# Tuning a nanobody against a fimbrial protein

The target is a fimbrial protein from Enterobacterales: MNRIFLHITLLMLIFISSHSFSEQVEITITAKVIAKTCTISSGSSDFLVILAPGNFRDAAIGVPFSDSSFKIDLEDCSSNINTAHVTFRAESDPFMPNLLKIASDADSDATGVAIGLYDSNKKNIDIRSNSTDFIINHASAINSLHFSAAYLKTNDKALPGKVKSFAYFEISYD

The starting nanobody, numbered sequentially rather than by an antibody scheme, is: EVQLVESGGGVVQPGGSLRLSCVASRINYELIMVAWYRQTPGNQRDWLATIMKSGKAVYADSVKGRFTVSRDNAKNTVYLQMNSLRPEDTALYYCRDLVYLYWGQGTLVTVSS

Modelled complex:
């Protein structure tokens, strides 16, 4: 038991020490609330989505190759609303304008890449114009609105590196 | 129309410090998410840092530890504190609103002896 655990712990330490930070993808998402009909949970007002390193070398242009789920939690929704509408906004990528542009500062940053946002059905949320609709369940204390983010190449000259991107969302109700 | 307005640029010696300020041109326009960029002639604008309304900030590796972004929500103002300035920090510095993607006009920082 202890020798097996020690070998597993040692293997975990080796993997941690050998992993590369140059392919870390970070997406910062913040809320812009127009009207307070539900409370956005504190963990959903400003949060980070981290995409695990994918197989960058083999990824095809325009095909997501690293993705992560995230959610926006709503609390204390007023009894008179039935639907929430989420709109994401960010600077669009110049080559694939439905995708989020990345921030860039140095040689270590990725090039020829962008971030896609997706609804719970894996449909791309076009950053130029979108609305994703959710039915509010008043029997639940928390309504969780599910999304995912993905990392994509935008051209055949893409290079791996650090990725940072920024988005905000607004929620309206009816 | 809203524009962002930078101030606080100037000439400073290597190792010196400057604090840049960013405000909106309209008093009713709330700054939610603001980024700082810089640009040298013939180059693209380089992202430096982003600050959210909460005060949480993200930095480019090139300036981490030397530059600090902060905000005063009561004054609706964002700041860039630049320390340990080097000649390669000479550039036009811009703030940008990341909600509606408005740019500032830029403020020149020159680091030279």
């Amino acid at each position: 038991m202890n020798r097996i655990f020690l070998h597993i712990t040692l293997l975990m330490l080796i993997f941690i020490s050998s992993h590369s930070f140059s392919e870390q993808v970070e997406i910062t998402i913040t809320a812009k609330v127009i009207a307070k009909t539900c409370t956005i949970s504190s963990g959903s007002s400003d949060f980070l989505v981290i995409l695990a390193p994918g197989n960058f070398r083999d990824a095809a242009i325009g095909v997501p190759f690293s993705d992560s789920s995230f959610k926006i939690d709503l609390e204390d929704c007023s009894s008179n609303i039935n639907t929430a509408h989420v709109t994401f906004r960010a600077e669009s990528d110049p080559f694939m304008p439905n995708l989020l542009k990345i921030a860039s500062d140095a040689d270590s940053d990725a090039t020829g890449v962008a971030i896609g946002l997706y609804d719970s059905n894996k449909k791309n949320i076009d950053i130029r114009s979108n609305s994703t609709d959710f039915i509010i369940n008043h029997a639940s204390a928390i309504n969780s609105l599910h999304f995912s983010a993905a990392y994509l190449k935008t051209n055949d000259k893409a290079l791996p590196g650090k990725v940072k991107s920024f988005a905000y969302f607004e929620i309206s109700y009816d | 129309e809203v524009q962002l307005v930078e101030s606080g640029g100037g000439v400073v010696q290597p190792g010196g410090s400057l604090r840049l300020s960013c405000v909106a041109s309209r008093i009713n326009y709330e700054l939610i998410m603001v980024a700082w960029y810089r640009q040298t002639p013939g180059n693209q604008r380089d992202w430096l840092a982003t600050i959210m309304k909460s005060g949480k900030a993200v930095y480019a590796d090139s300036v981490k530890g030397r530059f600090t972004v902060s905000r005063d929500n009561a004054k609706n103002t964002v700041y860039l504190q630049m320390n340990s300035l080097r000649p390669e920090d000479t550039a036009l510095y811009y703030c940008r609103d990341l909600v509606y993607l408005y740019w500032g006009q830029g403020t020149l920082v020159t680091v030279s002896s």

Every structure and binding change here comes from computational prediction, not measurement.

## Step 1: L101→S

According to the prediction, L101→S makes the binder far worse at holding the target. In the starting design, which stays the incumbent, L101 of CDR3 rests against the target's loop residue E91. With serine there, the complex can't be placed reliably. Glutamate has a nonpolar stalk beneath its charge, and small, polar serine probably can't cover it as leucine does.

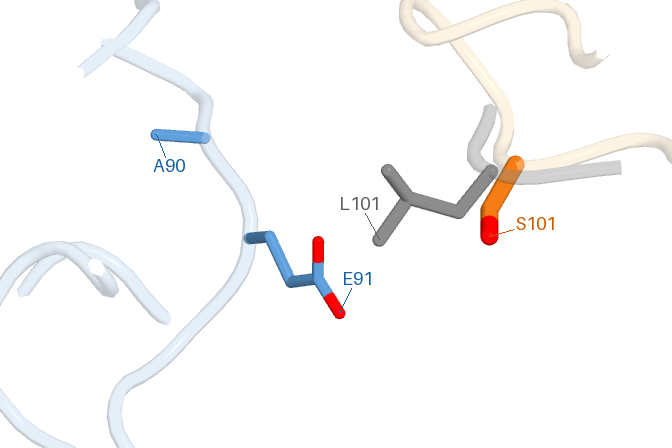
L101→S beside the target's A90 and E91, with the old side chain gray, the new one orange and target residues blue. The close-ups each come from a single predicted structure, whose polar contacts are dashed; the text counts only contacts that most of the models share.

## Step 2: L98→G

L98→G leaves the modelled hold on the target looser than the incumbent's. This CDR3 leucine lies against F166, an aromatic residue on a target strand. Glycine gives that up and only grazes the target's Y168, while the binder's D61 loses a backbone hydrogen bond to the target's D105. The lost hydrophobic cover for F166 is the likely cost, and leucine stays.

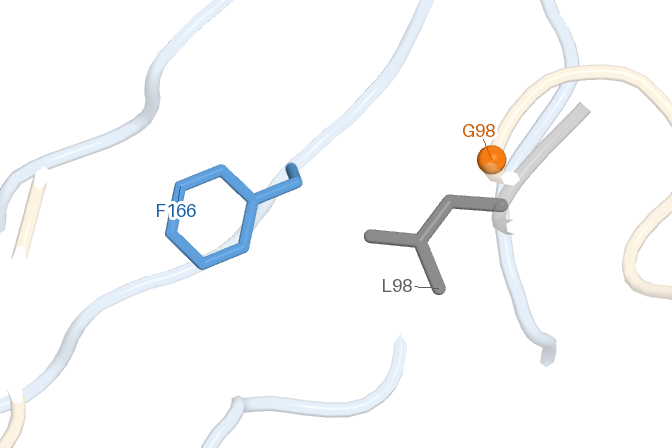
L98→G near the target's F166.

## Step 3: M52→L + K56→M

The M52→L + K56→M variant gains predicted affinity and becomes the incumbent. Both positions are in CDR2. Leucine keeps methionine's contacts with the target's T28 and D46 and adds its T30. At 56, lysine's hydrogen bond to the backbone of target D46 gives way to a methionine that only brushes that residue and T28. Elsewhere, the binder's M33 picks up target A167, and its V99 slips off target K32.

Leucine may sit well against the threonine methyl groups, but the mutations arrive together, so neither can take the credit.

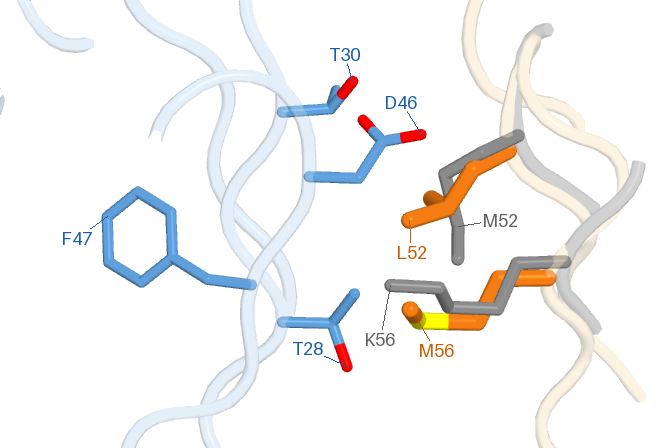
M52→L + K56→M with the target's T28, T30, D46 and F47.

## Step 4: A57→T

Computed binding by the A57→T variant resembles that of the incumbent. Neither residue makes a lasting target contact from this CDR2 position, so threonine's hydroxyl presumably has nothing to work with. Alanine is retained.

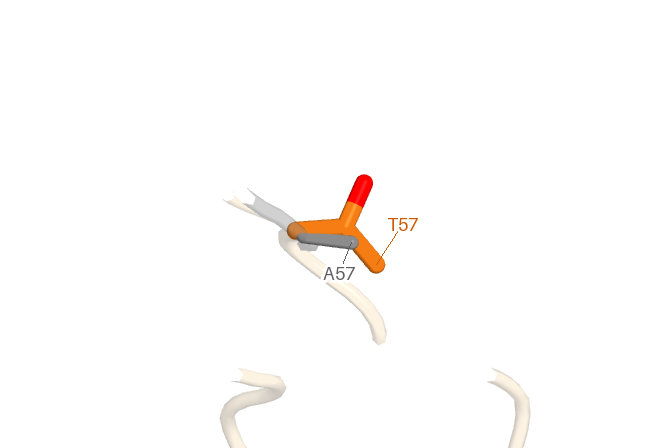
A57→T, with the old binder laid onto the new pose and no target residue close enough to draw.

## Step 5: Y59→W + L98→I

With Y59→W + L98→I, the complex is expected to form much less readily. In the incumbent, Y59 of CDR2 skims the target's K164 and L98 leans on its F166. The variant has no dependable binding geometry to compare with that. Tryptophan's bulk or isoleucine's branching near the backbone could be responsible, and this step can't separate them. Both are dropped.

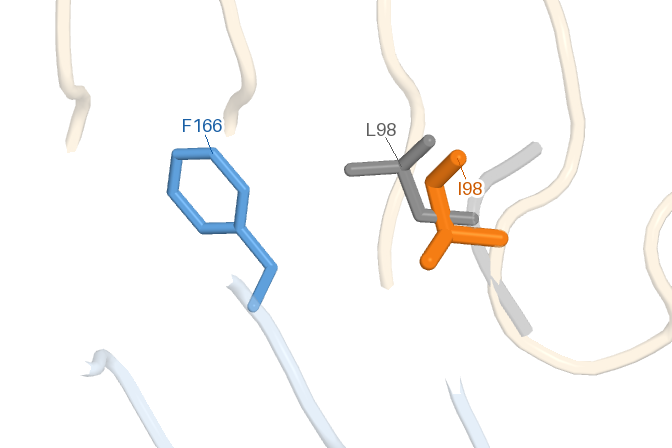
L98→I beside the target's F166.

## Step 6: L101→V

The prediction has L101→V making the binder much worse at holding the target. Leucine's contact with target E91 is again replaced by a complex too uncertain to interpret. Valine is hydrophobic but shorter and differently branched, which suggests that this position needs leucine's reach and shape as well as its greasiness. The incumbent stands.

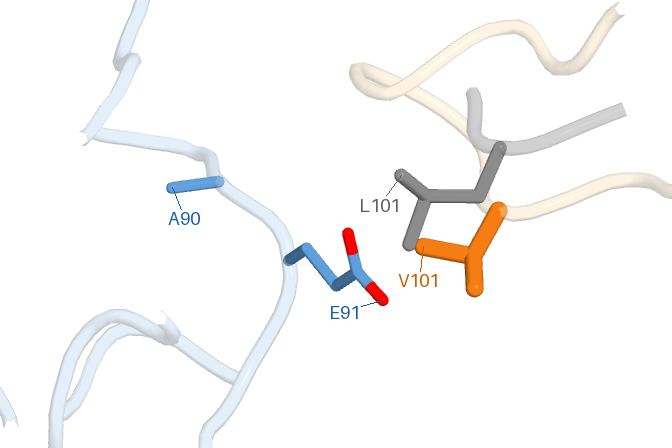
L101→V next to the target's A90 and E91.

## Step 7: Y100→D

Y100→D leaves the predicted hold tighter, and this design takes over as incumbent. The CDR3 tyrosine hydrogen-bonds to the target's K32, whereas aspartate merely grazes its Y168. Away from the mutation, the binder's S62 gains a backbone hydrogen bond to target D107.

An acid near a lysine could be favorable, but no salt bridge appears, and the local contacts don't explain the gain.

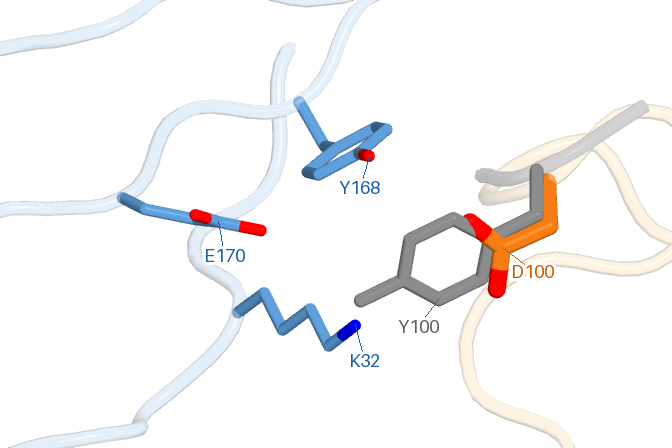
Y100→D with the target's K32, Y168 and E170.

## Step 8: S54→D + Y59→L

The S54→D + Y59→L variant suffers a large loss of predicted affinity and is set aside. The binder's S54, in CDR2, hydrogen-bonds to target D46. Aspartate still touches that residue but puts negative charge against negative charge. Leucine at 59, like tyrosine, hardly reaches target K164.

Elsewhere, the binder's K64 comes close to target K164, another pairing of like charges. The binder's own D46 loses target A106, and its S62 trades the bond to target D107 for one to D105. Repulsion at 54 is a plausible culprit, though it isn't tested alone.

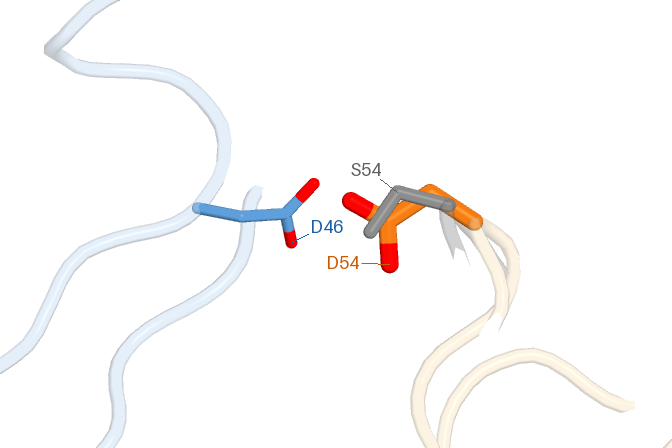
S54→D facing the target's D46.

## Step 9: L52→P

Modelled binding by the L52→P variant trails the incumbent's, so leucine stays. Proline touches the same target residues: T28, T30 and D46. The differences lie elsewhere. The binder's S54 presses against target D46, its S62 switches from target D107 to D105, and its D46 leaves target A106. Proline's rigid ring may strain CDR2 and shift how the nanobody sits, even with the local partners unchanged.

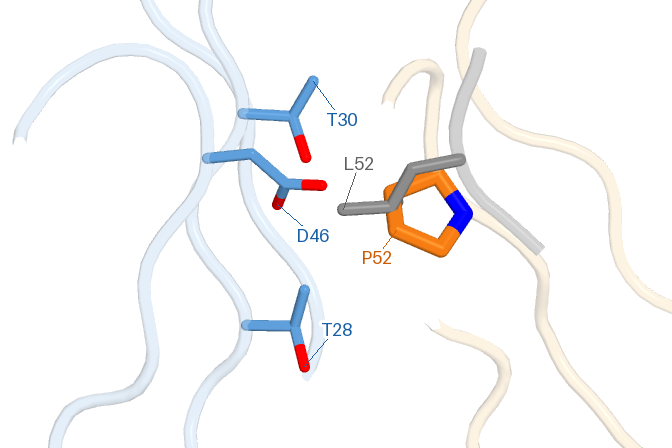
L52→P against the target's T28, T30 and D46.

## Step 10: Y59→D

After Y59→D, the complex should form about as readily as before, by the prediction. Aspartate, like tyrosine, makes only glancing contact with target K164, and the opposite charges form no salt bridge. The ring seems dispensable, which hints that S54→D did the damage in step 8, although leucine at 59 isn't cleared. The incumbent keeps Y59.

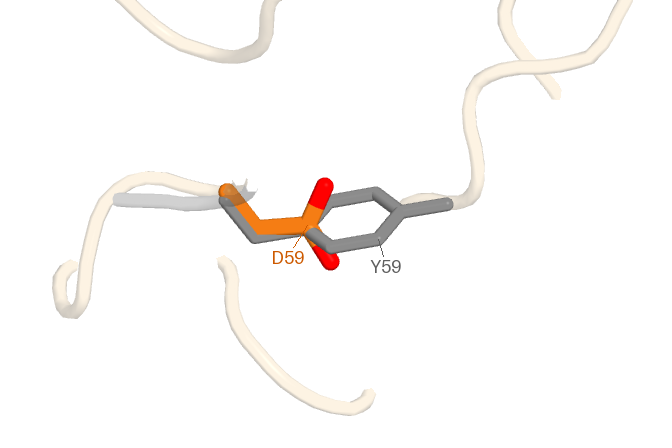
Y59→D, with no target residue near enough to show.

## Step 11: R96→K

R96→K is predicted to make the binder no better or worse at holding the target. Both side chains form a salt bridge from CDR3 to target E91. A positive charge on a long arm appears to be enough, and arginine carries on.

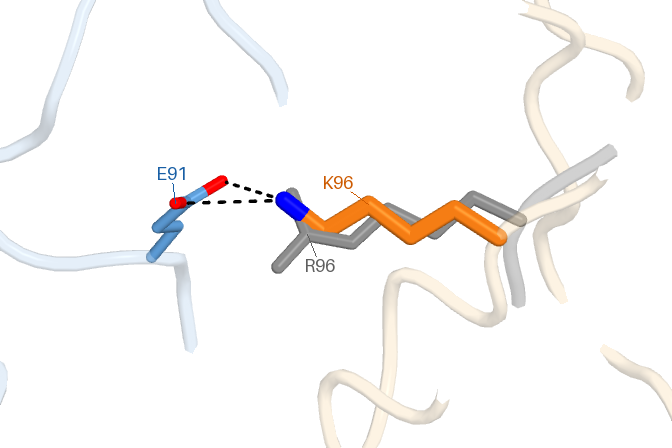
R96→K opposite the target's E91.

## Step 12: M33→V

M33→V leaves the computed hold far looser than the incumbent's. This CDR1 methionine stretches across the target's T30, F166 and Y168, and without it no trustworthy arrangement emerges. A long, flexible, sulfur-containing side chain can mold itself to aromatic rings, and valine is probably too stubby to do so. Methionine remains.

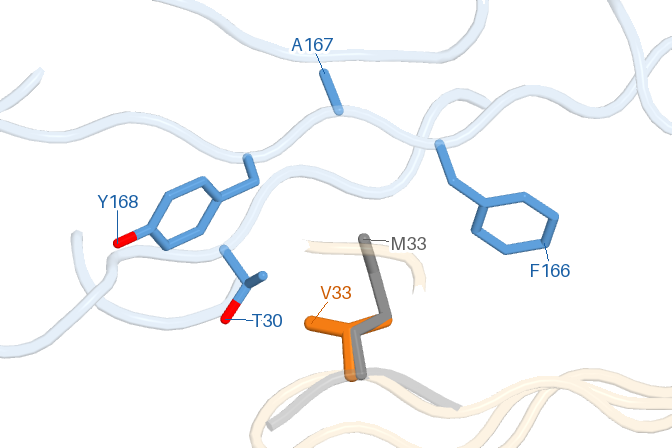
M33→V among the target's T30, F166, A167 and Y168.

## Step 13: I32→L

The I32→L variant loses predicted affinity and isn't kept. Either isomer lies against the target's K32 from CDR1, so the contacts don't account for the loss. Isoleucine's branching may suit the loop's shape better.

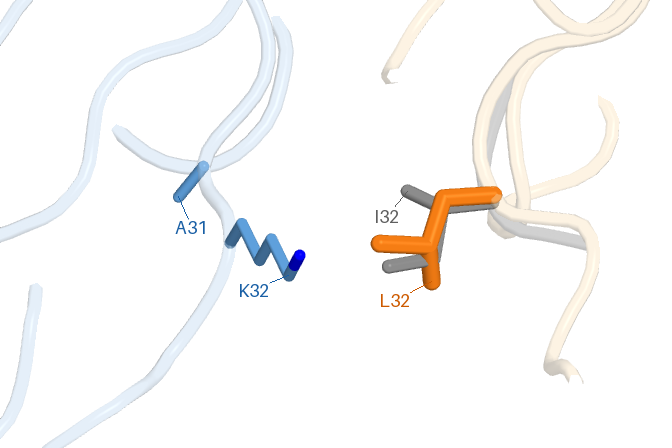
I32→L by the target's A31 and K32.

## Step 14: L98→I + L101→I

Predicted binding by the L98→I + L101→I variant falls short of the incumbent's, and both leucines stay. I98 keeps target F166 and adds Y168, which the binder's I32 now touches too. I101, however, has no stable contact in place of leucine's with target E91. The binder's V99 loses its backbone hydrogen bond to target Y168, its D46 loses target A106, and its S62 bonds to target D105 instead of D107.

Losing E91 fits the earlier signs that 101 prefers leucine. Still, L98→I is never tried alone and may share the blame.

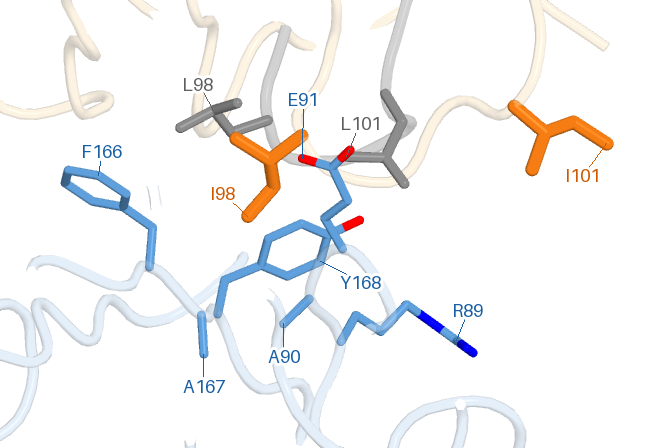
L98→I + L101→I with target residues including E91, F166 and Y168.

## Step 15: E30→D

With E30→D, the complex is expected to form more readily, making this the new incumbent. Neither acid at this CDR1 position has a persistent target contact, so the interface offers no direct explanation. The shorter side chain might influence the loop's conformation.

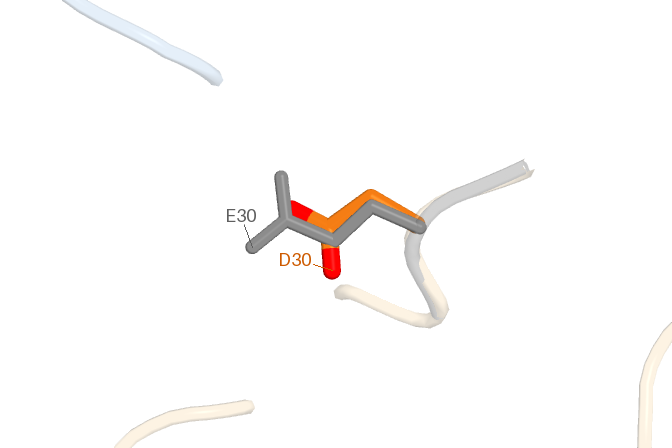
E30→D, with no target residue within drawing range.

## What this target wants

The best design carries E30→D + M52→L + K56→M + Y100→D. It has a confidently modelled interface and is predicted to bind far better than the start.

Its sequence is: EVQLVESGGGVVQPGGSLRLSCVASRINYDLIMVAWYRQTPGNQRDWLATILKSGMAVYADSVKGRFTVSRDNAKNTVYLQMNSLRPEDTALYYCRDLVDLYWGQGTLVTVSS

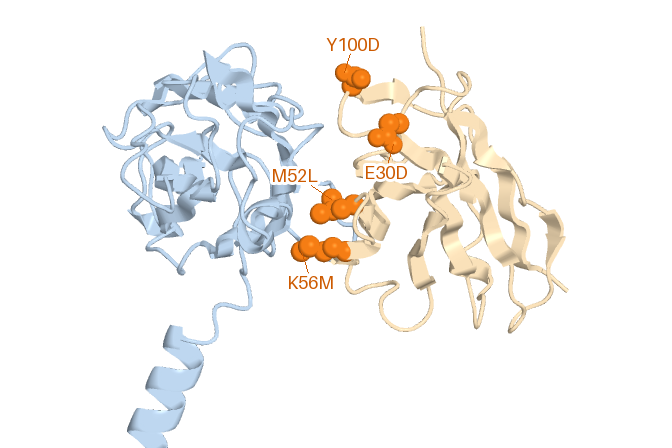
The final complex, with the target pale blue, the binder pale orange and the mutated side chains as orange spheres.

The predictions favor hydrophobic cover for the target strand bearing K164, F166 and Y168. The binder's M33, W47, T50, V58 and L98 surround F166, while V99 lies against Y168 and bonds to it through the backbone. Keep a long, flexible side chain at 33 and leucine at 98. Nearby, the favored set is I32 against target K32, L52 against target T28, T30 and D46, and M56, which ends up against target L48.

At target E91, the predictions favor leucine at binder position 101 and a positive charge, arginine or lysine, at 96. Target D46 appears to suit a neutral hydrogen-bond donor such as S54. The binder's framework also grips the target's loops, with W47 bonding backbone to backbone with S104, D61 forming a salt bridge with K162 and S62 bonding to D107, though none of these positions is mutated.

Aspartate is favored at binder positions 30 and 100 for unclear reasons, while T57 and D59 make little difference. The changes to avoid, as modelled, are shrinking 33, 98 or 101, putting proline at 52 or leucine at 32, and probably placing an acid opposite target D46.